# Fitting a minibinder helix to elongation factor Ts

A lone histidine sits on a loop in this site on elongation factor Ts from Trichodesmium erythraeum, offering a ring that can both pack against a side chain and accept or donate a hydrogen bond. The rest of the site mixes nonpolar residues on helices and strands with loops carrying charged groups.

Target sequence: MAEISAKLVKELREKTGAGMMDCKKALKETDGNIDKATDWLRQKGIASAGKLEGKVATEGLVESYIHTGGRIGVLVEVNCQTDFVARNESFKELVKNVAMQIAACPQVEYVSVDDIPTEFVESEKSIEMGREDLSNKPENIREKIVQGRIGKRLKELTLMDQPYIRDQNKTIEELIKETSAQLGEKVQVRRFIRFVLGEGLEKQESNFAEEVAAQTGKK

Starting minibinder, 65 residues: VKYTKRERRERRNLMIRSSVMADAYDEFARKARAGEIPSSTSPEERAEEFEQIAANYLAVAEALE

Predicted starting complex, target first:
């Protein structure tokens, strides 16, 4: 029989916010294993994310994904509240899958809509308002059409709105919320960077060769 | 065939997505054979379905390369 020390119970309570009796029960059921006891409390609905609301998520994991062939690389930071959750296998798996998701979505430039610069949004609105297919419409109708176009475009640029590549019935946002509820902590994708070999470089040789061939009749 | 700058970017994006999806479905197939994915069909049949999807994505990626 595992003997449950008051120190272990206090440690679990500080990490989960659960009552002392529930923490003692969880440790007893899991032979004093803090990780398993935390999972036990979460499965029973005793450790809720609501008690953790408003806390800052400063722990987490930085993970990479290097696609086969080395032509695509991603680094992503995903935060949680405690280093205990940061070492949890479900959290680690989430972060790996998010890194892969970013690699699969080269059009994604921002984590969420809130990260998109206001000047970018206003610039896109201005461009869409001036399109010729709207020139004959009243302004209030043009604004409604433009708002719909902008909404769709902004979602295409954000990670959180993307269908999850491993279960396309849910978005990354839904995956994050599910994982946060399962682990009883705030989980947040903070930032990422993606390198795609050759991205941003101009391939002028093929265009130039085509232009030269058209002018000279080059074989 | 000659492509515009926009068309080349779109083709590269599709190639990248298809290449990553192929790896993802290969991983699904391995997990299915290990019994880590719930299925109403046999683990082998499920894995073969995932392998076919992976092969299709790989073929798209190779065609765009």
């Amino acid at each position: 029989m595992a003997e449950i020390s008051a120190k272990l119970v206090k440690e679990l309570r500080e990490k989960t916010g659960a009552g002392m009796m529930d923490c003692k029960k969880a440790l007893k059921e899991t032979d004093g294993n803090i990780d398993k006891a935390t999972d036990w409390l979460r499965q029973k609905g005793i450790a809720s994310a609501g008690k953790l609301e408003g806390k800052v998520a400063t722990e987490g994991l930085v993970e990479s994904y290097i696609h086969t062939g080395g032509r695509i690389g991603v680094l992503v930071e995903v935060n949680c509240q405690t280093d205990f959750v940061a070492r949890n296998e479900s959290f680690k798996e989430l972060v790996k899958n998010v890194a892969m998701q970013i690699a699969a979505c080269p059009q994604v430039e921002y984590v969420s809509v809130d990260d998109i610069p206001t000047e970018f949004v206003e610039s896109e609105k201005s461009i869409e308002m001036g399109r010729e297919d709207l020139s004959n419409k009243p302004e209030n109708i043009r604004e409604k059409i433009v708002q719909g176009r902008i909404g769709k475009r902004l979602k295409e640029l954000t990670l959180m709105d993307q269908p999850y590549i491993r279960d396309q019935n849910k978005t990354i946002e839904e995956l994050i919320k599910e994982t946060s509820a399962q682990l009883g902590e705030k989980v947040q994708v903070r930032r990422f960077i993606r390198f795609v070999l050759g991205e941003g470089l101009e391939k002028q040789e093929s265009n130039f060769a085509e232009e030269v061939a058209a002018q000279t009749g080059k074989k | 065939v000659k492509y515009t700058k926009r068309e080349r970017r779109e083709r590269r994006n599709l190639m990248i997505r298809s290449s990553v999806m192929a790896d993802a479905y290969d991983e699904f197939a391995r997990k299915a054979r290990a019994g880590e994915i719930p299925s109403s069909t046999s683990p082998e049949e499920r894995a073969e379905e995932f392998e076919q999807i992976a092969a299709n994505y790989l073929a798209v990626a190779e065609a765009l390369e």

All structures and outcomes here are computed rather than measured, so real binding may differ.

The starting binder engages the target through its first helix. Its S19 and D23 hydrogen-bond to that histidine, target H67, while its I16, V20 and M21 meet largely nonpolar surfaces, and its E27 and F28 reach target R166. Each candidate is a mutation of the parent sequence, meaning the best design so far.

## 1. Binder position 21

Changing M to Q at position 21 is predicted to weaken binding. The methionine rests against target I165, whereas the glutamine variant cannot be placed reliably on the target. An amide is probably a poor partner for isoleucine, which offers it no side-chain hydrogen bond. M21 stays.

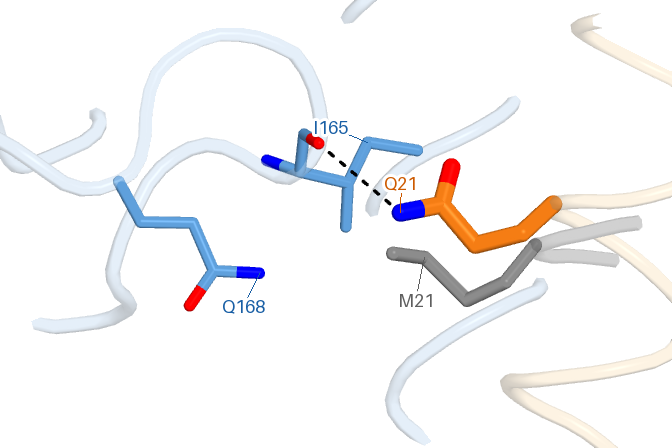
M to Q at position 21 near target I165 and Q168, with the old side chain in gray, the new one in orange and target residues in blue. Dashes in these pictures mark polar contacts in a single prediction; the discussion ignores those that don't recur across predictions.

## 2. Binder position 13

With N to K at position 13, the candidate underperforms badly in silico and is set aside. N13 lies against target P106, and with lysine no dependable binding arrangement emerges. A positive charge may be unwelcome beside the proline ring, although the contacts do not establish the cause.

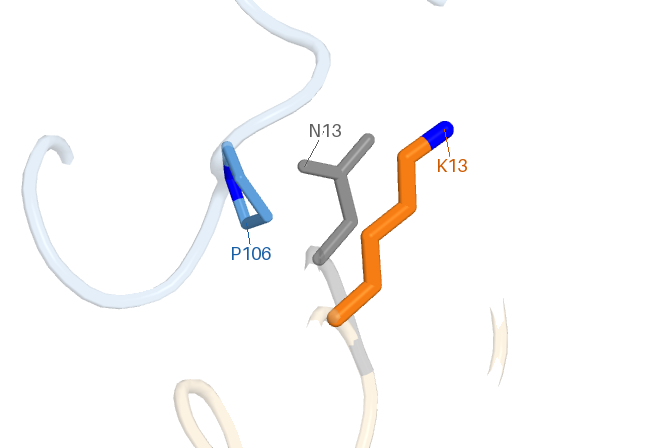
N to K at position 13, beside target P106.

## 3. Binder position 17

The mutation R to A at position 17 makes the modelled interface deteriorate sharply. R17 contacts target A104 through packing, and the alanine variant has no convincing docked position. Arginine has a substantial hydrocarbon stem, and cutting it back to a methyl group plausibly removes useful contact surface. The parent sequence keeps R17.

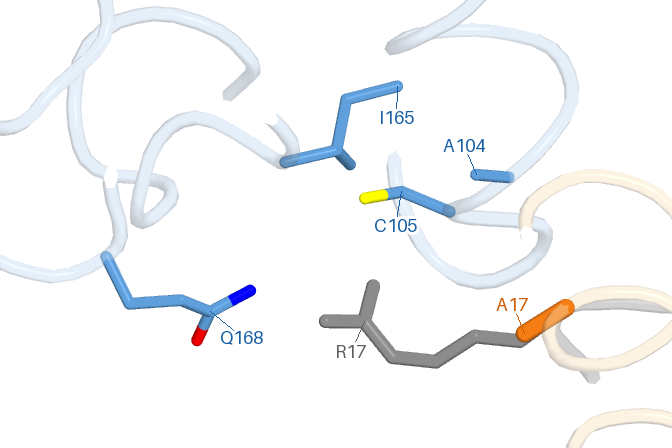
R to A at position 17, with target A104, C105, I165 and Q168.

## 4. Binder position 24

Replacing A with M at position 24 is predicted to strengthen binding greatly. Alanine only grazes target M100, I165 and R166, while methionine packs against them, and the binder shifts on the target. The long, flexible, nonpolar side chain appears to fill space that alanine leaves empty. This candidate becomes the parent sequence.

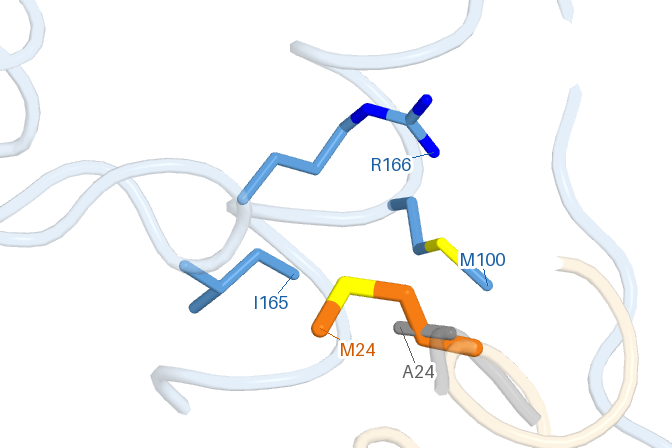
A to M at position 24, among target M100, I165 and R166.

## 5. Binder position 28

The candidate carrying F to Y at position 28 outperforms the parent sequence in silico. Tyrosine preserves the ring's packing against target R166 and adds a hydrogen bond to it. That bond likely explains the gain, which comes even though binder S19 stops packing against target H67. Y28 is carried forward alongside M24.

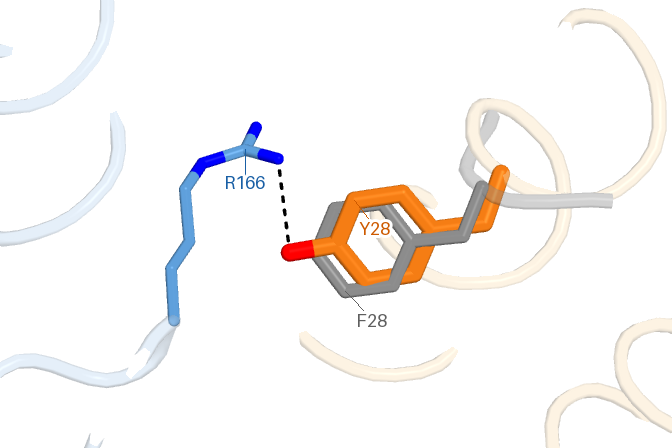
F to Y at position 28, next to target R166.

## 6. Binder position 27

After E to R at position 27, the modelled interface deteriorates severely. Glutamate forms a salt bridge with target R166; arginine instead pairs with target E93 and hydrogen-bonds to target N97, which binder Y28 now also reaches. Farther along the helix, binder R12 loses its salt bridge to target E199, and binder I16 leaves target P106.

The new polar contacts apparently cannot repay these losses, and a positive charge near target R166 may add repulsion. E27 is retained.

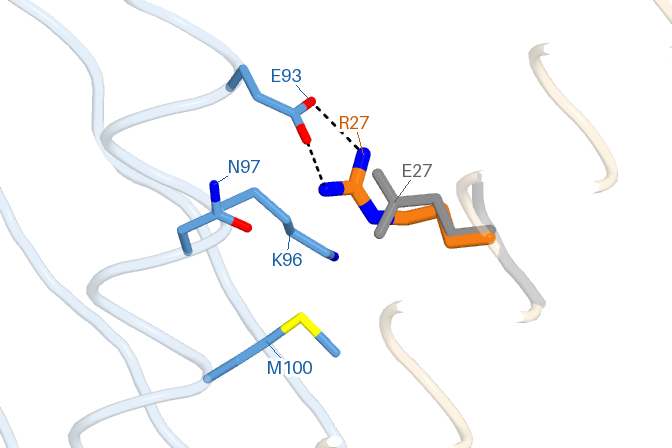
E to R at position 27, with the old binder laid onto the new pose near target E93, K96, N97 and M100.

## 7. Binder position 13

Mutating N to Y at position 13 leaves predicted binding about the same. Tyrosine keeps the contact with target P106 and extends to Q107, while binder S19 loses its hydrogen bond to target H67, so gain and loss may cancel. Since a large ring fits here, lysine's trouble seems more likely to be charge than bulk. The parent sequence keeps N13.

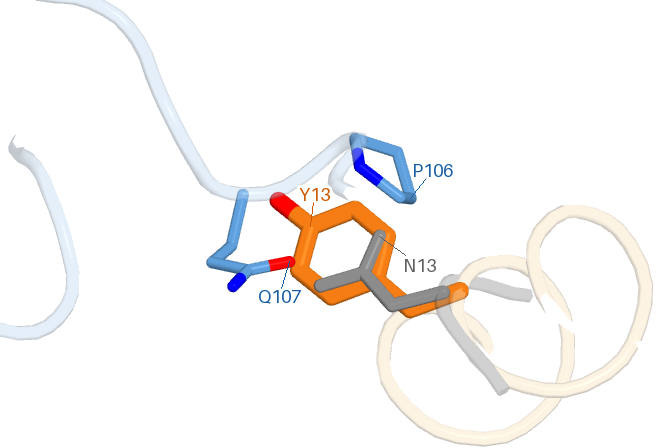
N to Y at position 13, alongside target P106 and Q107.

## 8. Binder position 19

With S to L at position 19, the modelled interface improves. Serine's hydrogen bond to target H67 gives way to leucine packing against target H67, R71 and I72, and binder E65 gains a salt bridge to target R71. Meanwhile, binder D23 loses its hydrogen bond and packing with target H67, and binder R12 no longer pairs with target E199.

Broader nonpolar contact seems to be worth more here than the polar contacts surrendered. L19 joins the parent sequence.

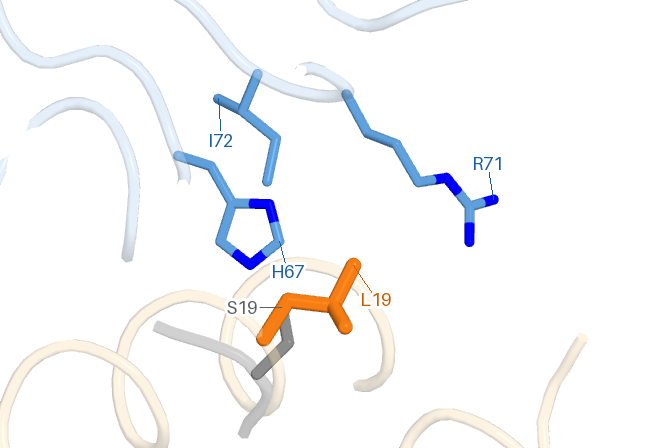
S to L at position 19, with target H67, R71 and I72.

## 9. Binder position 12

The candidate with R to H at position 12 performs on a par with the parent sequence in silico. Arginine hydrogen-bonds to the backbone of target L197, whereas histidine merely brushes target V196. That bond evidently contributes little, perhaps because water can satisfy the same groups. The mutation is not adopted.

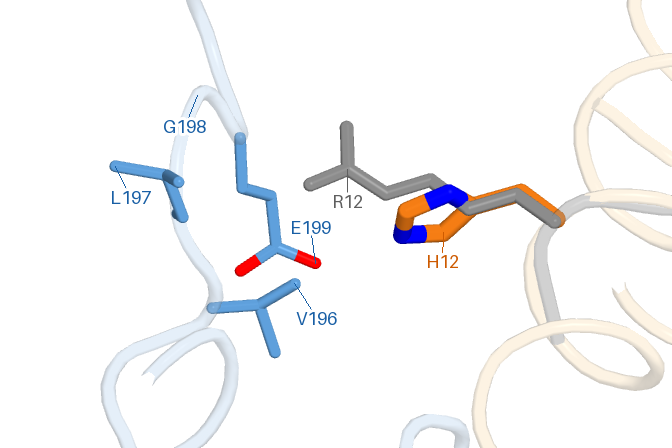
R to H at position 12, near target V196, L197, G198 and E199.

## 10. Binder position 19

Going from L to R at position 19 is expected to weaken binding. Arginine still lies against target H67 but lacks leucine's contacts with target R71 and I72. Its charged tip may be repelled by R71, and it is a poor match for isoleucine. Leucine stays.

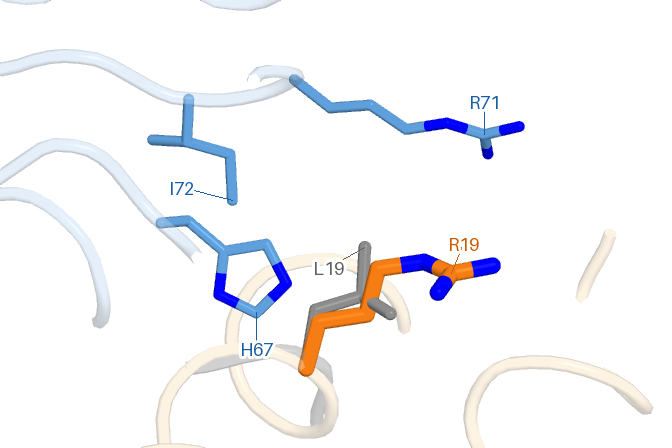
L to R at position 19, beside target H67, R71 and I72.

## 11. Binder position 19

L to D at position 19 underperforms the parent sequence in silico. Aspartate packs against and hydrogen-bonds to target H67, but gives up target R71 and I72. Elsewhere, binder V20 and D23 gain packing with target H67, and binder R12 regains its salt bridge to target E199. Binder V20 also loses target Y65, binder D23 releases the backbone of target T68, and binder E65 parts from target R71.

With either charge faring worse than leucine, nonpolar coverage looks like the useful property here, and L19 remains.

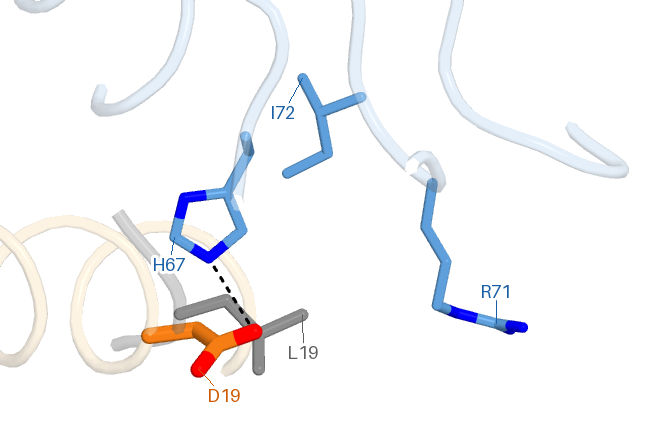
L to D at position 19, shown with target H67, R71 and I72.

## 12. Binder position 20

The mutation V to L at position 20 is predicted to weaken binding substantially. Valine nestles among target Y65, M100, A103 and A104, while the leucine variant yields no trustworthy complex. Both residues are nonpolar, so shape is the likely problem: leucine reaches farther and may hold the helix off a closely fitting surface. V20 is kept.

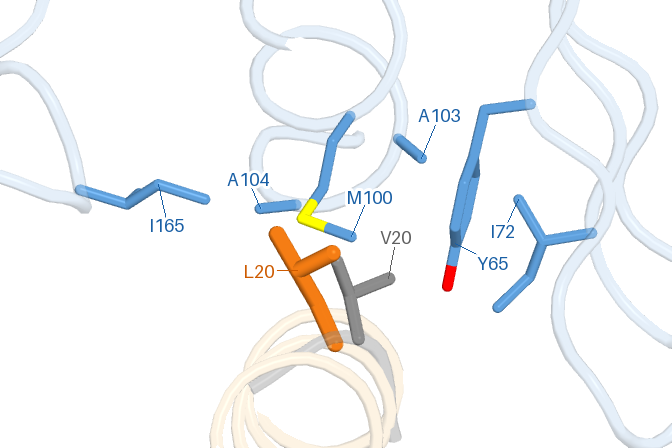
V to L at position 20, with the variant laid onto the earlier design's pose among target Y65, I72, M100, A103, A104 and I165.

## 13. Binder position 65

Changing E to Q at position 65 makes no appreciable difference in silico. This loop residue at the binder's C terminus loses its salt bridge to target R71, and glutamine finds no lasting partner. Binder L19 also slips off target R71, while binder D23 gains packing against target H67. The salt bridge appears dispensable, as is common at chain ends, but the parent sequence is unchanged.

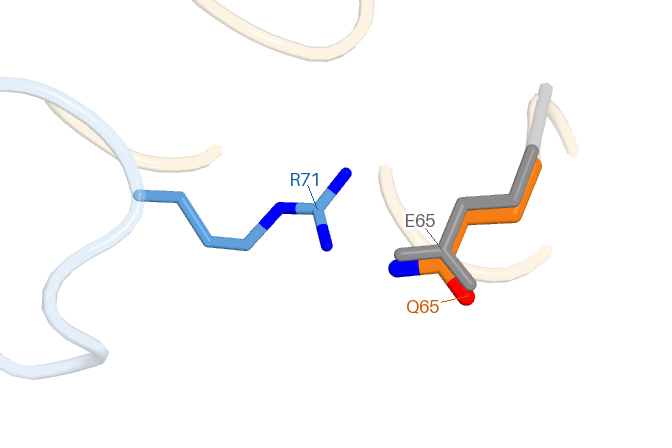
E to Q at position 65, near target R71.

## 14. Binder position 12

With R to K at position 12, predicted binding holds roughly steady. Lysine keeps the charge but loses the hydrogen bond to the backbone of target L197, only skimming target V196 and E199. As with histidine, this suggests that little depends on that bond. R12 stays in place.

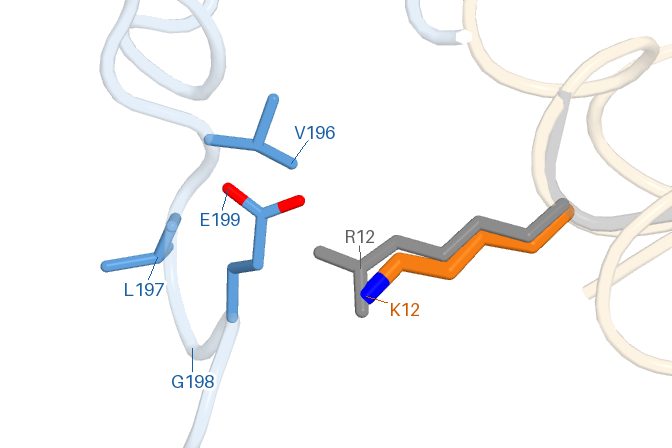
R to K at position 12, alongside target V196, L197, G198 and E199.

## 15. Binder position 20

The candidate bearing V to W at position 20 underperforms by a wide margin in silico and is dropped. Valine's seat among target Y65, M100, A103 and A104 gives way to an uncertain placement of the binder. Together with the leucine result, this points to a space too tight for larger side chains.

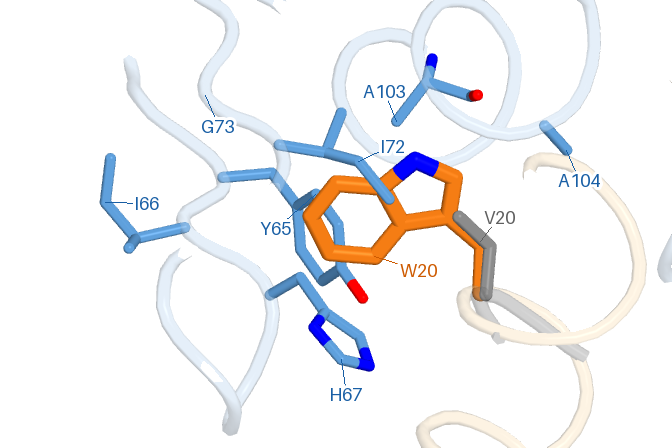
V to W at position 20, with the variant laid onto the earlier design's pose near target Y65, H67, I72, A103 and A104.

## What this target wants from a binder

The best design combines A to M at position 24, F to Y at position 28 and S to L at position 19. It far outperforms the start in silico, and its interface is predicted with confidence.

Best sequence: VKYTKRERRERRNLMIRSLVMADMYDEYARKARAGEIPSSTSPEERAEEFEQIAANYLAVAEALE

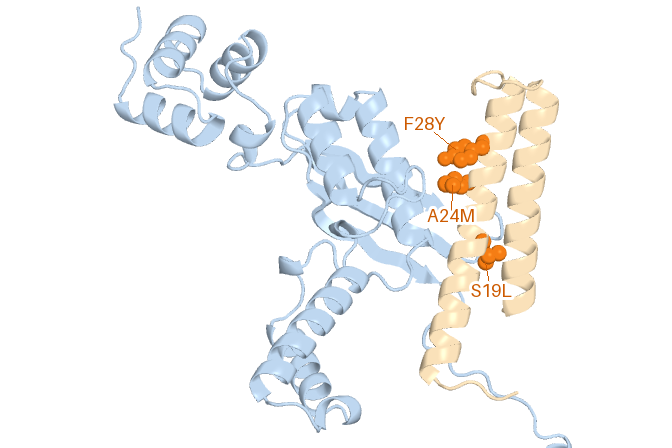
The whole final complex, with the target in pale blue, the binder in pale orange and side chains that differ from the start as orange spheres.

The predictions favor a helix whose nonpolar side chains are sized to the surface opposite them. At binder position 20 that means compact valine against target A103 and A104, while at position 24 it means methionine, long enough to reach target M100, I165 and R166. Leucine at 19 covers target H67, R71 and I72, methionine at 21 meets target I165, and arginine at 17 lies on target A104.

Around this core, the predictions favor engaging target R166 with both a glutamate at binder position 27 and a tyrosine at 28. Binder I16 packs against target I72, P106 and V196, and binder D23 hydrogen-bonds to target Y65 and T68, though neither is tested by mutation.

Binder positions 12 and 65 tolerate the replacements tried, and position 13 accepts asparagine or tyrosine. The changes to avoid, on these predictions, are extra bulk at 20, charge at 19, lysine at 13, truncation at 17, a polar amide at 21 and charge reversal at 27.